# Designing a minibinder for a Nocardia NIPSNAP protein

How can a small helical protein fit a surface that mixes aromatic rings, small alanines and charged arginines? This site on a NIPSNAP protein from Nocardia poses that problem: nonpolar groups favor burial, while charges are costly to bury without a partner. All structures and binding outcomes here are predictions, not measurements.

Target sequence: MSAAAVSAAPVHVLDRVILPAERVESWLRAWRRDYLPGAVQRGLRAPHVWRAHHDPDSVELHISWELPGIYEFYGMRGAAAADPAVARFWAETDAIAVARERQVMAVQEEAL

Starting binder: SEEERDARIIRAEEQLAINMVRRLGAARGISEEEVRAAIAEIKETFRRYGDKGPLLEVTREILRRLMRSSLPLLRAAARAVSDW

Structure prediction before any mutation:
């Protein structure tokens, strides 16, 4: 029975956020306070935060998440769209960020 | 069936894009004519490309196409959705 197993293949989400160096600590506090609880509630789980590069003026953060499957990913996207706090958080981020993007990836080796 | 489930998700993604066009159109005071044109383009793009491959690839490709629309409202809506 393979259809359910295919739909259960994990999805990974990577947020890349480039911030002025002096804004990183306050941004991480805001992220933990204003974004993270809702993200977990929507099904984003297992967050990991890395500092990818050091530049005197800016820092590139990588934040990874996972979801159990692609249907959970689309459910999460719909819930995010319905929550004005999500749009507000990213608008506030865009006001200070040098750049940001989100990548969505499915596990290739577990394609059934 | 998996095809029925995937089709439901694609329809939900289409509705998400339509809802974003309406939300941004209202917030920015965009004419009803442009709002209707943006919605029509969303529907046509999903109709044309909505069953052409794996679910994630299809939905991301559709949003990329919408981000190249000649309608500024639609480009803004598609970008907002694609980053969620």
């Amino acid at each position: 029975m393979s259809a359910a197993a295919v739909s259960a293949a994990p999805v990974h989400v990577l947020d890349r956020v480039i911030l002025p160096a002096e804004r990183v600590e306050s941004w991480l506090r805001a992220w933990r306070r204003d974004y993270l609880p809702g993200a977990v509630q929507r099904g984003l789980r297992a967050p990991h935060v890395w500092r990818a590069h050091h530049d005197p003026d800016s820092v590139e953060l990588h934040i990874s998440w996972e979801l159990p499957g692609i249907y959970e990913f689309y459910g999460m996207r719909g819930a995010a769209a319905a929550d004005p706090a999500v749009a507000r958080f990213w608008a506030e981020t865009d006001a200070i960020a040098v750049a940001r993007e989100r990548q969505v990836m499915a596990v290739q080796e577990e394609a059934l | 069936s998996e095809e029925e489930r995937d089709a439901r998700i694609i329809r939900a993604e289409e509705q998400l894009a339509i809802n974003m066009v309406r939300r941004l159109g209202a917030a920015r005071g965009i004419s009803e004519e442009e709002v209707r044109a943006a919605i029509a383009e969303i529907k046509e793009t999903f109709r044309r490309y909505g069953d052409k491959g794996p679910l994630l690839e299809v939905t991301r490709e559709i949003l990329r196409r919408l981000m190249r629309s000649s309608l500024p409202l639609l480009r803004a809506a598609a970008r907002a959705v694609s980053d969620w």

Each round changes the working design, the best binder so far. Residues belong to the binder unless marked as the target's.

## Round 1: E2F, E13V, R23Q

What happens when helix 1 trades three charged residues for neutral ones?

Result: The modelled interface deteriorates sharply, and the binder cannot be placed reliably. Originally, E13 lies against target Y74 and forms a salt bridge with target R77, while E2 and R23 only graze the surface. Losing that bridge is a plausible cause, though it is not isolated here.

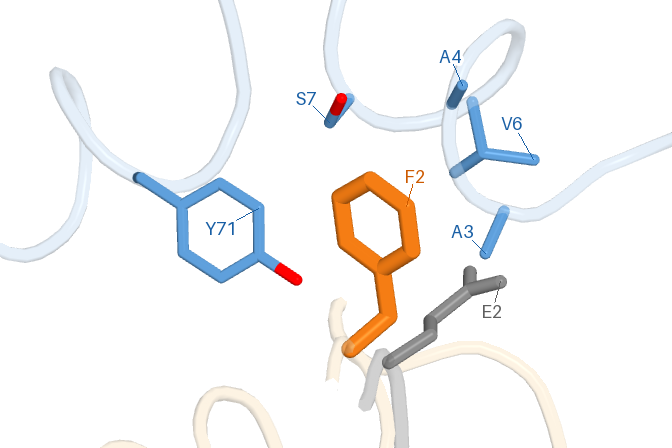
E2F near target A3, V6, S7 and Y71, with the old side chain gray, the new one orange and target residues blue. These views use one predicted model apiece and draw its polar contacts as dashes; the discussion ignores those that don't recur across predictions.

## Round 2: R47D

Does reversing a charge on helix 2 matter?

Result: The modelled interface is essentially unchanged. Neither side chain makes lasting contact with the target, and the starting binder remains the working design.

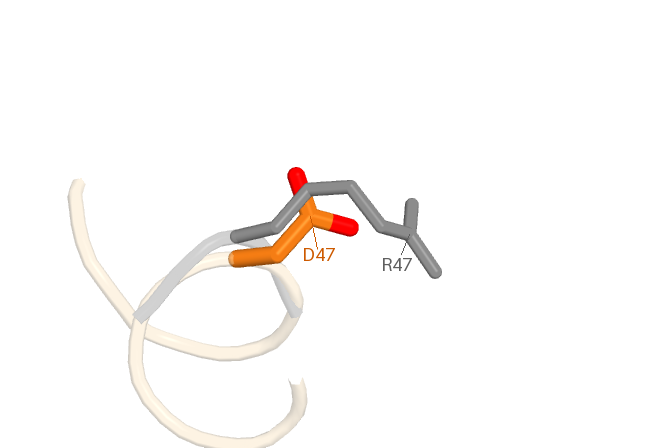
R47D, with no target residue near enough to draw.

## Round 3: L16I

What does moving a side-chain branch on helix 1 do?

Result: The modelled interface improves greatly, and L16I is carried forward. Leucine touches target R77 and A81, whereas isoleucine, branched nearer the backbone, keeps only the alanine contact. Binder W84 also leaves target R77 and meets target A87. Less crowding around the arginine may explain the gain.

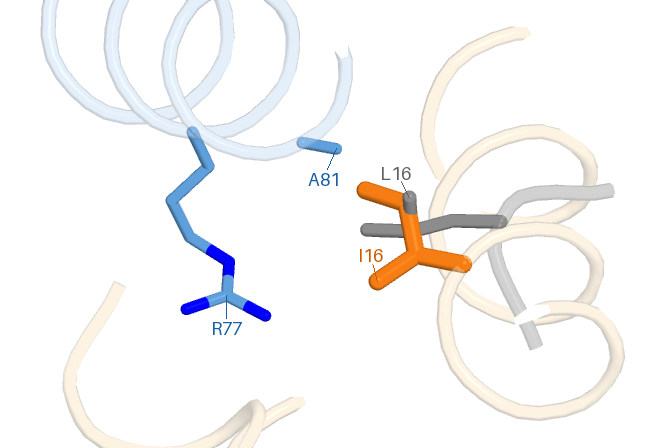
L16I beside target R77 and A81.

## Round 4: L55I, T59L, V81E

How does a more hydrophobic helix 3 fare alongside an acid on helix 4?

Result: The modelled interface deteriorates severely. The binder shifts, and position 55 moves from target I70 and Y74 to target Y71. L59 lacks the hydroxyl to hydrogen-bond with target Y74, and position 81 loses its backbone hydrogen bond to target R77. Any of these could contribute.

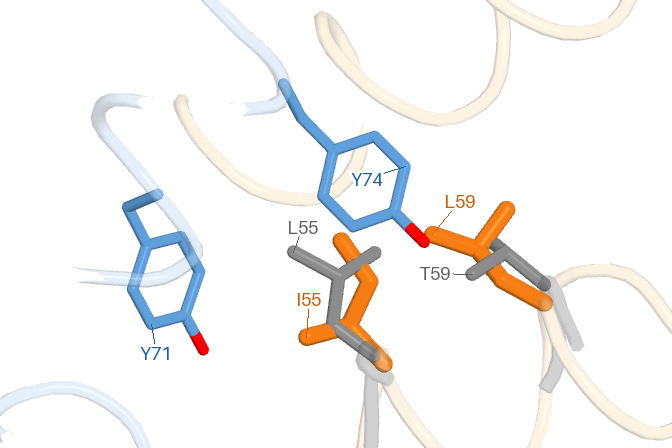
L55I and T59L near target Y71 and Y74, with the old binder overlaid on the new pose.

## Round 5: E13K

Can lysine stand in for glutamate on helix 1?

Result: There is a large deterioration in the modelled interface, with no dependable placement. Lysine puts a positive charge where glutamate pairs with target R77, probably turning attraction into repulsion.

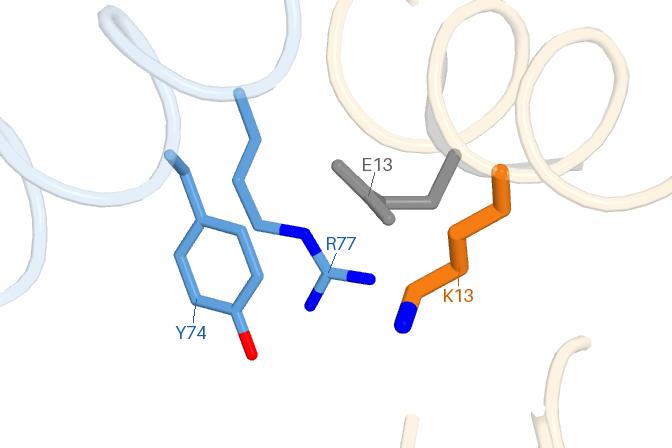
E13K beside target Y74 and R77.

## Round 6: R5E, E13Q, L63V

What if position 13 becomes an amide, while 5 reverses charge and 63 shrinks?

Result: The modelled interface deteriorates markedly. Q13 still touches target Y74, but offers target R77 a hydrogen bond instead of a salt bridge. E5 stays against target Y71, and V63, on helix 3, loses a faint contact with target R77. The missing charge at 13 is a likely, though unisolated, cause.

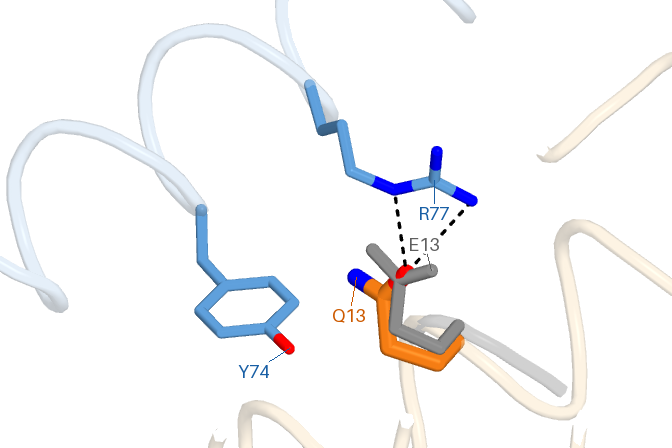
E13Q beside target Y74 and R77.

## Round 7: E13F

Does an aromatic ring suit position 13?

Result: The modelled interface deteriorates steeply, and no reliable arrangement emerges. Phenylalanine could in principle stack with target Y74 or R77, but apparently cannot replace glutamate's charge pairing.

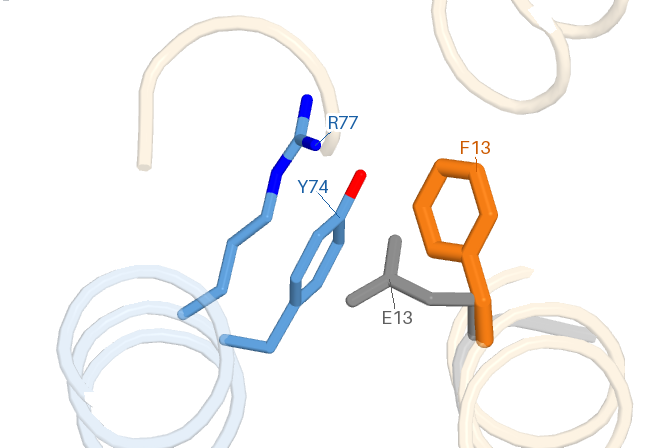
E13F beside target Y74 and R77.

## Round 8: I9L, E13T, L56I

What comes of threonine at 13 with two hydrophobic swaps?

Result: The modelled interface deteriorates heavily, leaving the new contacts uncertain. In the working design, I9 rests against target Y71 and Y74, and L56 against target I70, F73 and V104. Reshaping either could matter, as could threonine's inability to form the salt bridge.

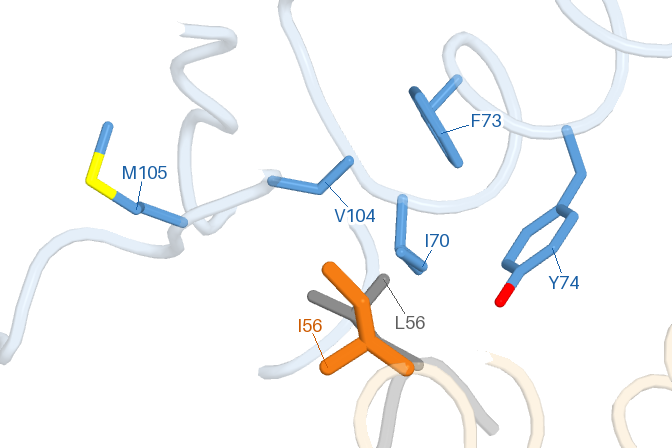
L56I among target I70, F73, Y74, V104 and M105.

## Round 9: D6L, E13D, L56Y

How does a shorter acid at 13 fare with leucine at 6 and tyrosine at 56?

Result: The modelled interface deteriorates, though less than in the earlier rounds involving position 13. D13 preserves the salt bridge to target R77, which may limit the damage. L6 replaces a hydrogen bond to target Y71 with nonpolar contact. The bulkier Y56 keeps target V104 but leaves target I70 and F73 for target M105 and A106.

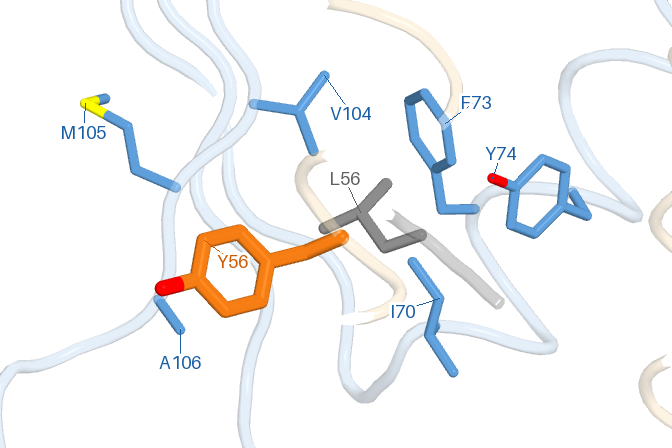
L56Y among target I70, F73, V104, M105 and A106.

## Round 10: S82A

What does removing a hydroxyl from helix 4 do?

Result: The modelled interface improves, and S82A joins the working design. Serine brushes target R77 and R102, and alanine only the former, so contacts explain little. Alanine's stronger preference for helices may help.

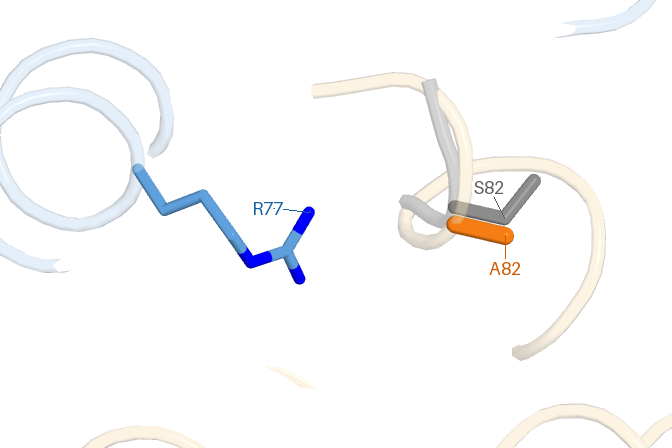
S82A beside target R77.

## Round 11: I9E

Can an acid replace isoleucine on helix 1?

Result: The modelled interface holds steady, and I9 stays. Glutamate still lies against target Y71 and Y74, perhaps through its methylene groups, although binder E2 loses a hydrogen bond to target Y71.

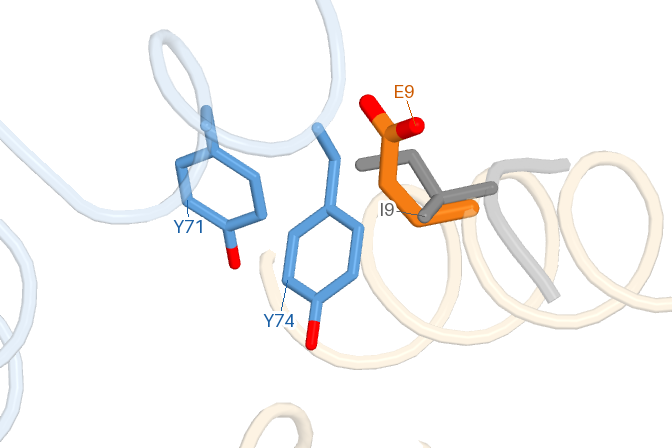
I9E beside target Y71 and Y74.

## Round 12: E2Q, L63Y, A82M

What follows from an amide at 2 and larger residues at 63 and 82?

Result: The modelled interface is about the same, so none is kept. Q2 exchanges a hydrogen bond to target Y71 for glancing contacts. Y63, like leucine, only skims target R77, while M82 gains a backbone hydrogen bond to it.

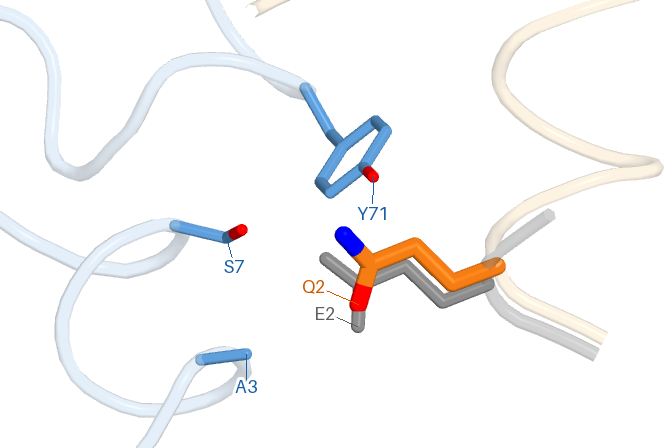
E2Q near target A3, S7 and Y71.

## Round 13: D6R, T59D, R60A

What does redistributing charge on helices 1 and 3 do?

Result: The modelled interface deteriorates greatly. R6 loses the hydrogen bond to target Y71. A60 removes a positive charge near target R77 but gives up contact with target V104. D59 keeps its hold on target Y74 and adds a salt bridge to target R77, yet that arginine loses its packing with E13 and its backbone hydrogen bond with V81. The added bridge apparently cannot offset the losses.

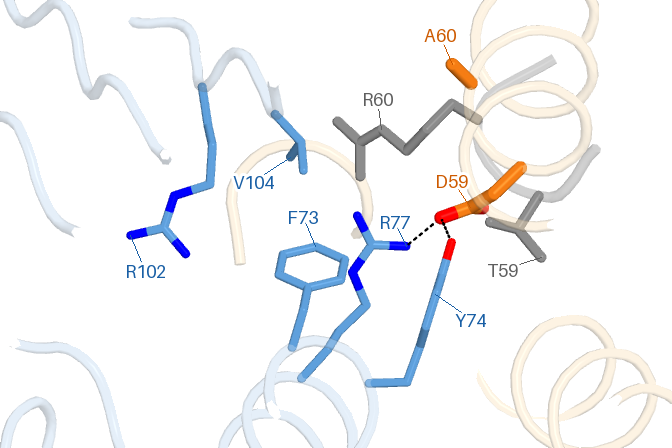
T59D and R60A near target Y74, R77, R102 and V104.

## Round 14: A80I, D83G, W84L

What happens when bulk is rearranged at the binder's C-terminus?

Result: The modelled interface improves, and all three changes are carried forward. I80 reaches target A87 and A91, where alanine has no lasting contact. G83 gives up a salt bridge to target R100 but makes backbone hydrogen bonds with target W90 and R102. L84 settles against target A80, A81 and V86, and binder M20 now meets target A87. Better nonpolar fit may be responsible, but no single change can be credited.

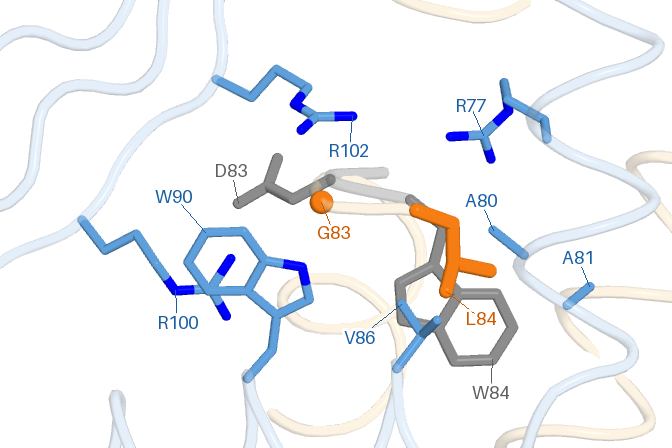
W84L and D83G near target A80, A81, V86, W90, R100 and R102.

## Round 15: G83S

Does a small polar side chain at the end of helix 4 matter?

Result: The modelled interface stays level, and G83 remains. Serine retains the backbone bonds, touches target W90 and R102, and hydrogen-bonds to target R100, all without evident benefit.

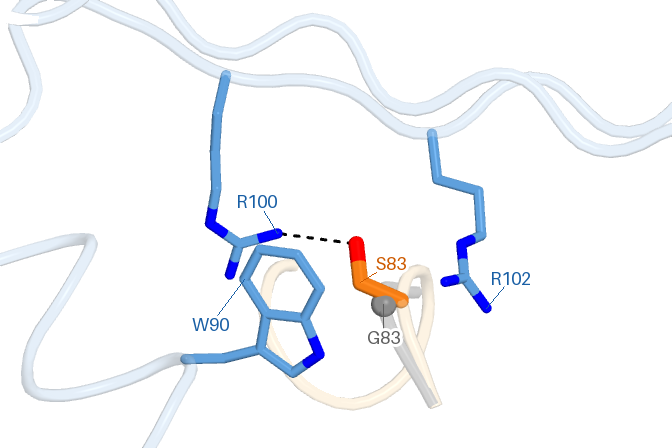
G83S beside target W90, R100 and R102.

## Round 16: E2D, L55S, I80E

How do polar residues at 55 and 80 fare with a shorter acid at 2?

Result: The modelled interface deteriorates. E80 leaves target A87 and A91, pairing with target R100 but approaching the negative target D94. S55 trades packing against target Y74 for a backbone hydrogen bond, and D2 loses a marginal contact. Reduced nonpolar burial and charge repulsion are both plausible causes.

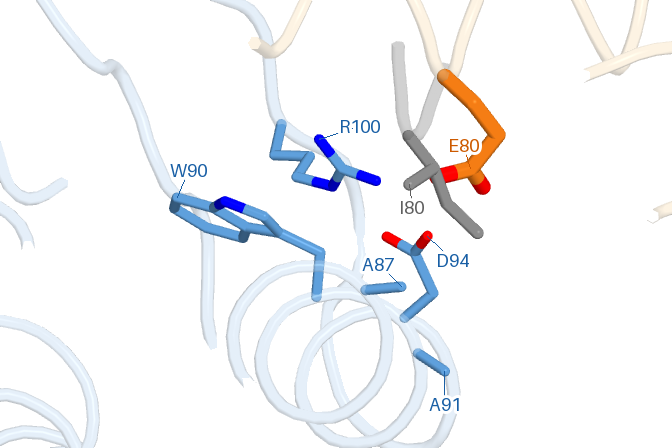
I80E near target A87, A91, D94 and R100.

## Round 17: G83V

What about a branched hydrophobic residue at 83?

Result: Little changes in the modelled interface, so glycine stays. Valine adds contact with target W90, R100 and R102 while keeping the backbone bonds, which seem to matter more than the side chain.

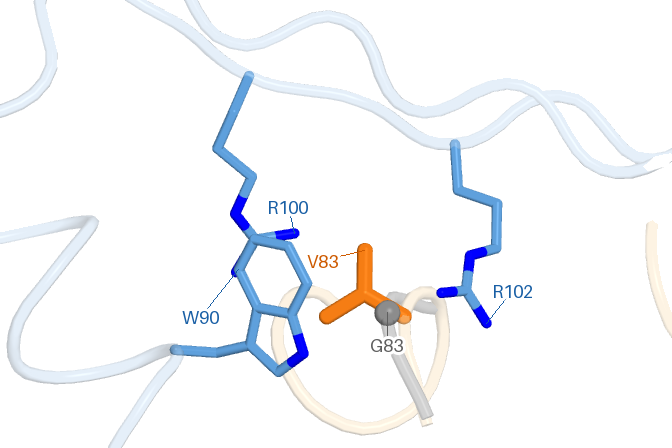
G83V beside target W90, R100 and R102.

## Round 18: R79L

Does position 79 on helix 4 need its charge?

Result: The modelled interface is comparable, and R79 is retained. Leucine preserves contact with target D94 and R100, including the backbone bond to the latter, suggesting the charge is dispensable. Binder R60 loses both favorable contacts and its unfavorable closeness to target R77.

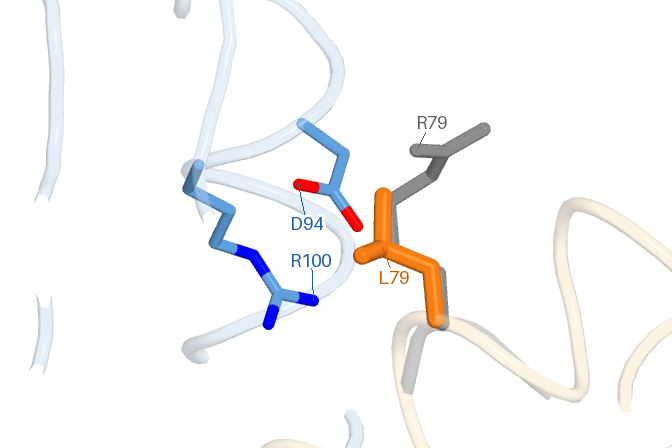
R79L beside target D94 and R100.

## Round 19: R5V

Can valine replace arginine early in helix 1?

Result: The modelled interface is much as before, and R5 stays. Both residues lean on target Y71, so this contact seems to need neither length nor charge.

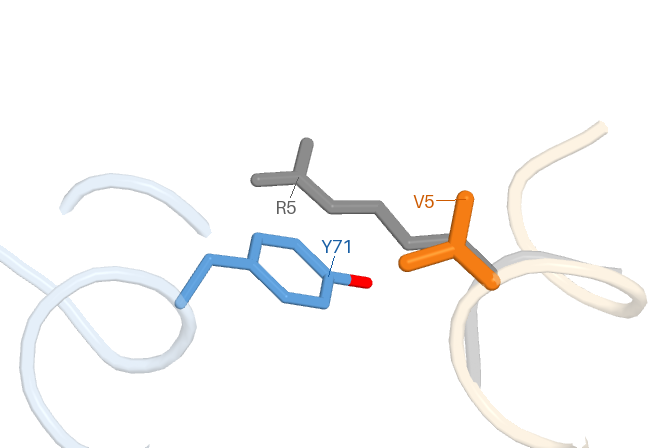
R5V beside target Y71.

## The final design

The best design carries L16I, A80I, S82A, D83G and W84L. Its interface is confidently modelled, and its predicted binding is far better than that of the start.

Final sequence: SEEERDARIIRAEEQIAINMVRRLGAARGISEEEVRAAIAEIKETFRRYGDKGPLLEVTREILRRLMRSSLPLLRAAARIVAGL

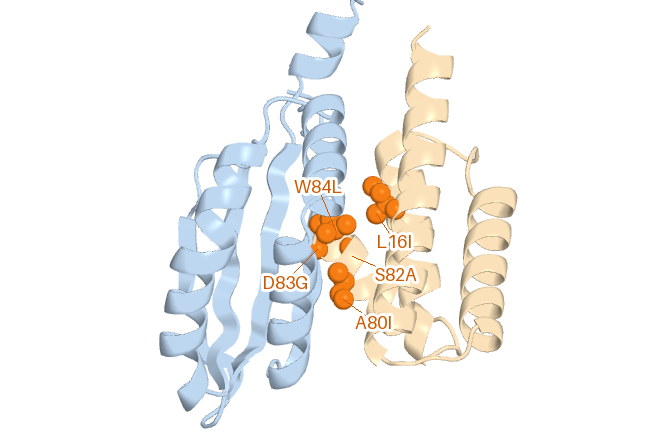
The final complex, with the target pale blue, the binder pale orange and side chains that differ from the start as orange spheres.

## What does this target want from a binder?

Most clearly, the predictions favor glutamate at binder position 13, paired with target R77. Nearby they favor isoleucine over leucine at 16, against target A81, and alanine over serine at 82.

Evidence from combined changes is less direct. It favors hydrogen bonders at 6 and 59 for target Y71 and Y74, leucines at 55 and 56 for the patch around target F73, Y74 and V104, and aliphatic residues at 80 and 84 for the target's alanine-rich surface. Position 83 appears to work through its backbone, accepting glycine, serine or valine. Positions 5, 9 and 79 also allow some variety.

The predictions argue against neutral or positive residues at 13 and, more tentatively, polar residues at 55 and 80. An extra salt bridge or hydrogen bond is no assurance of better predicted binding, especially when existing contacts are lost.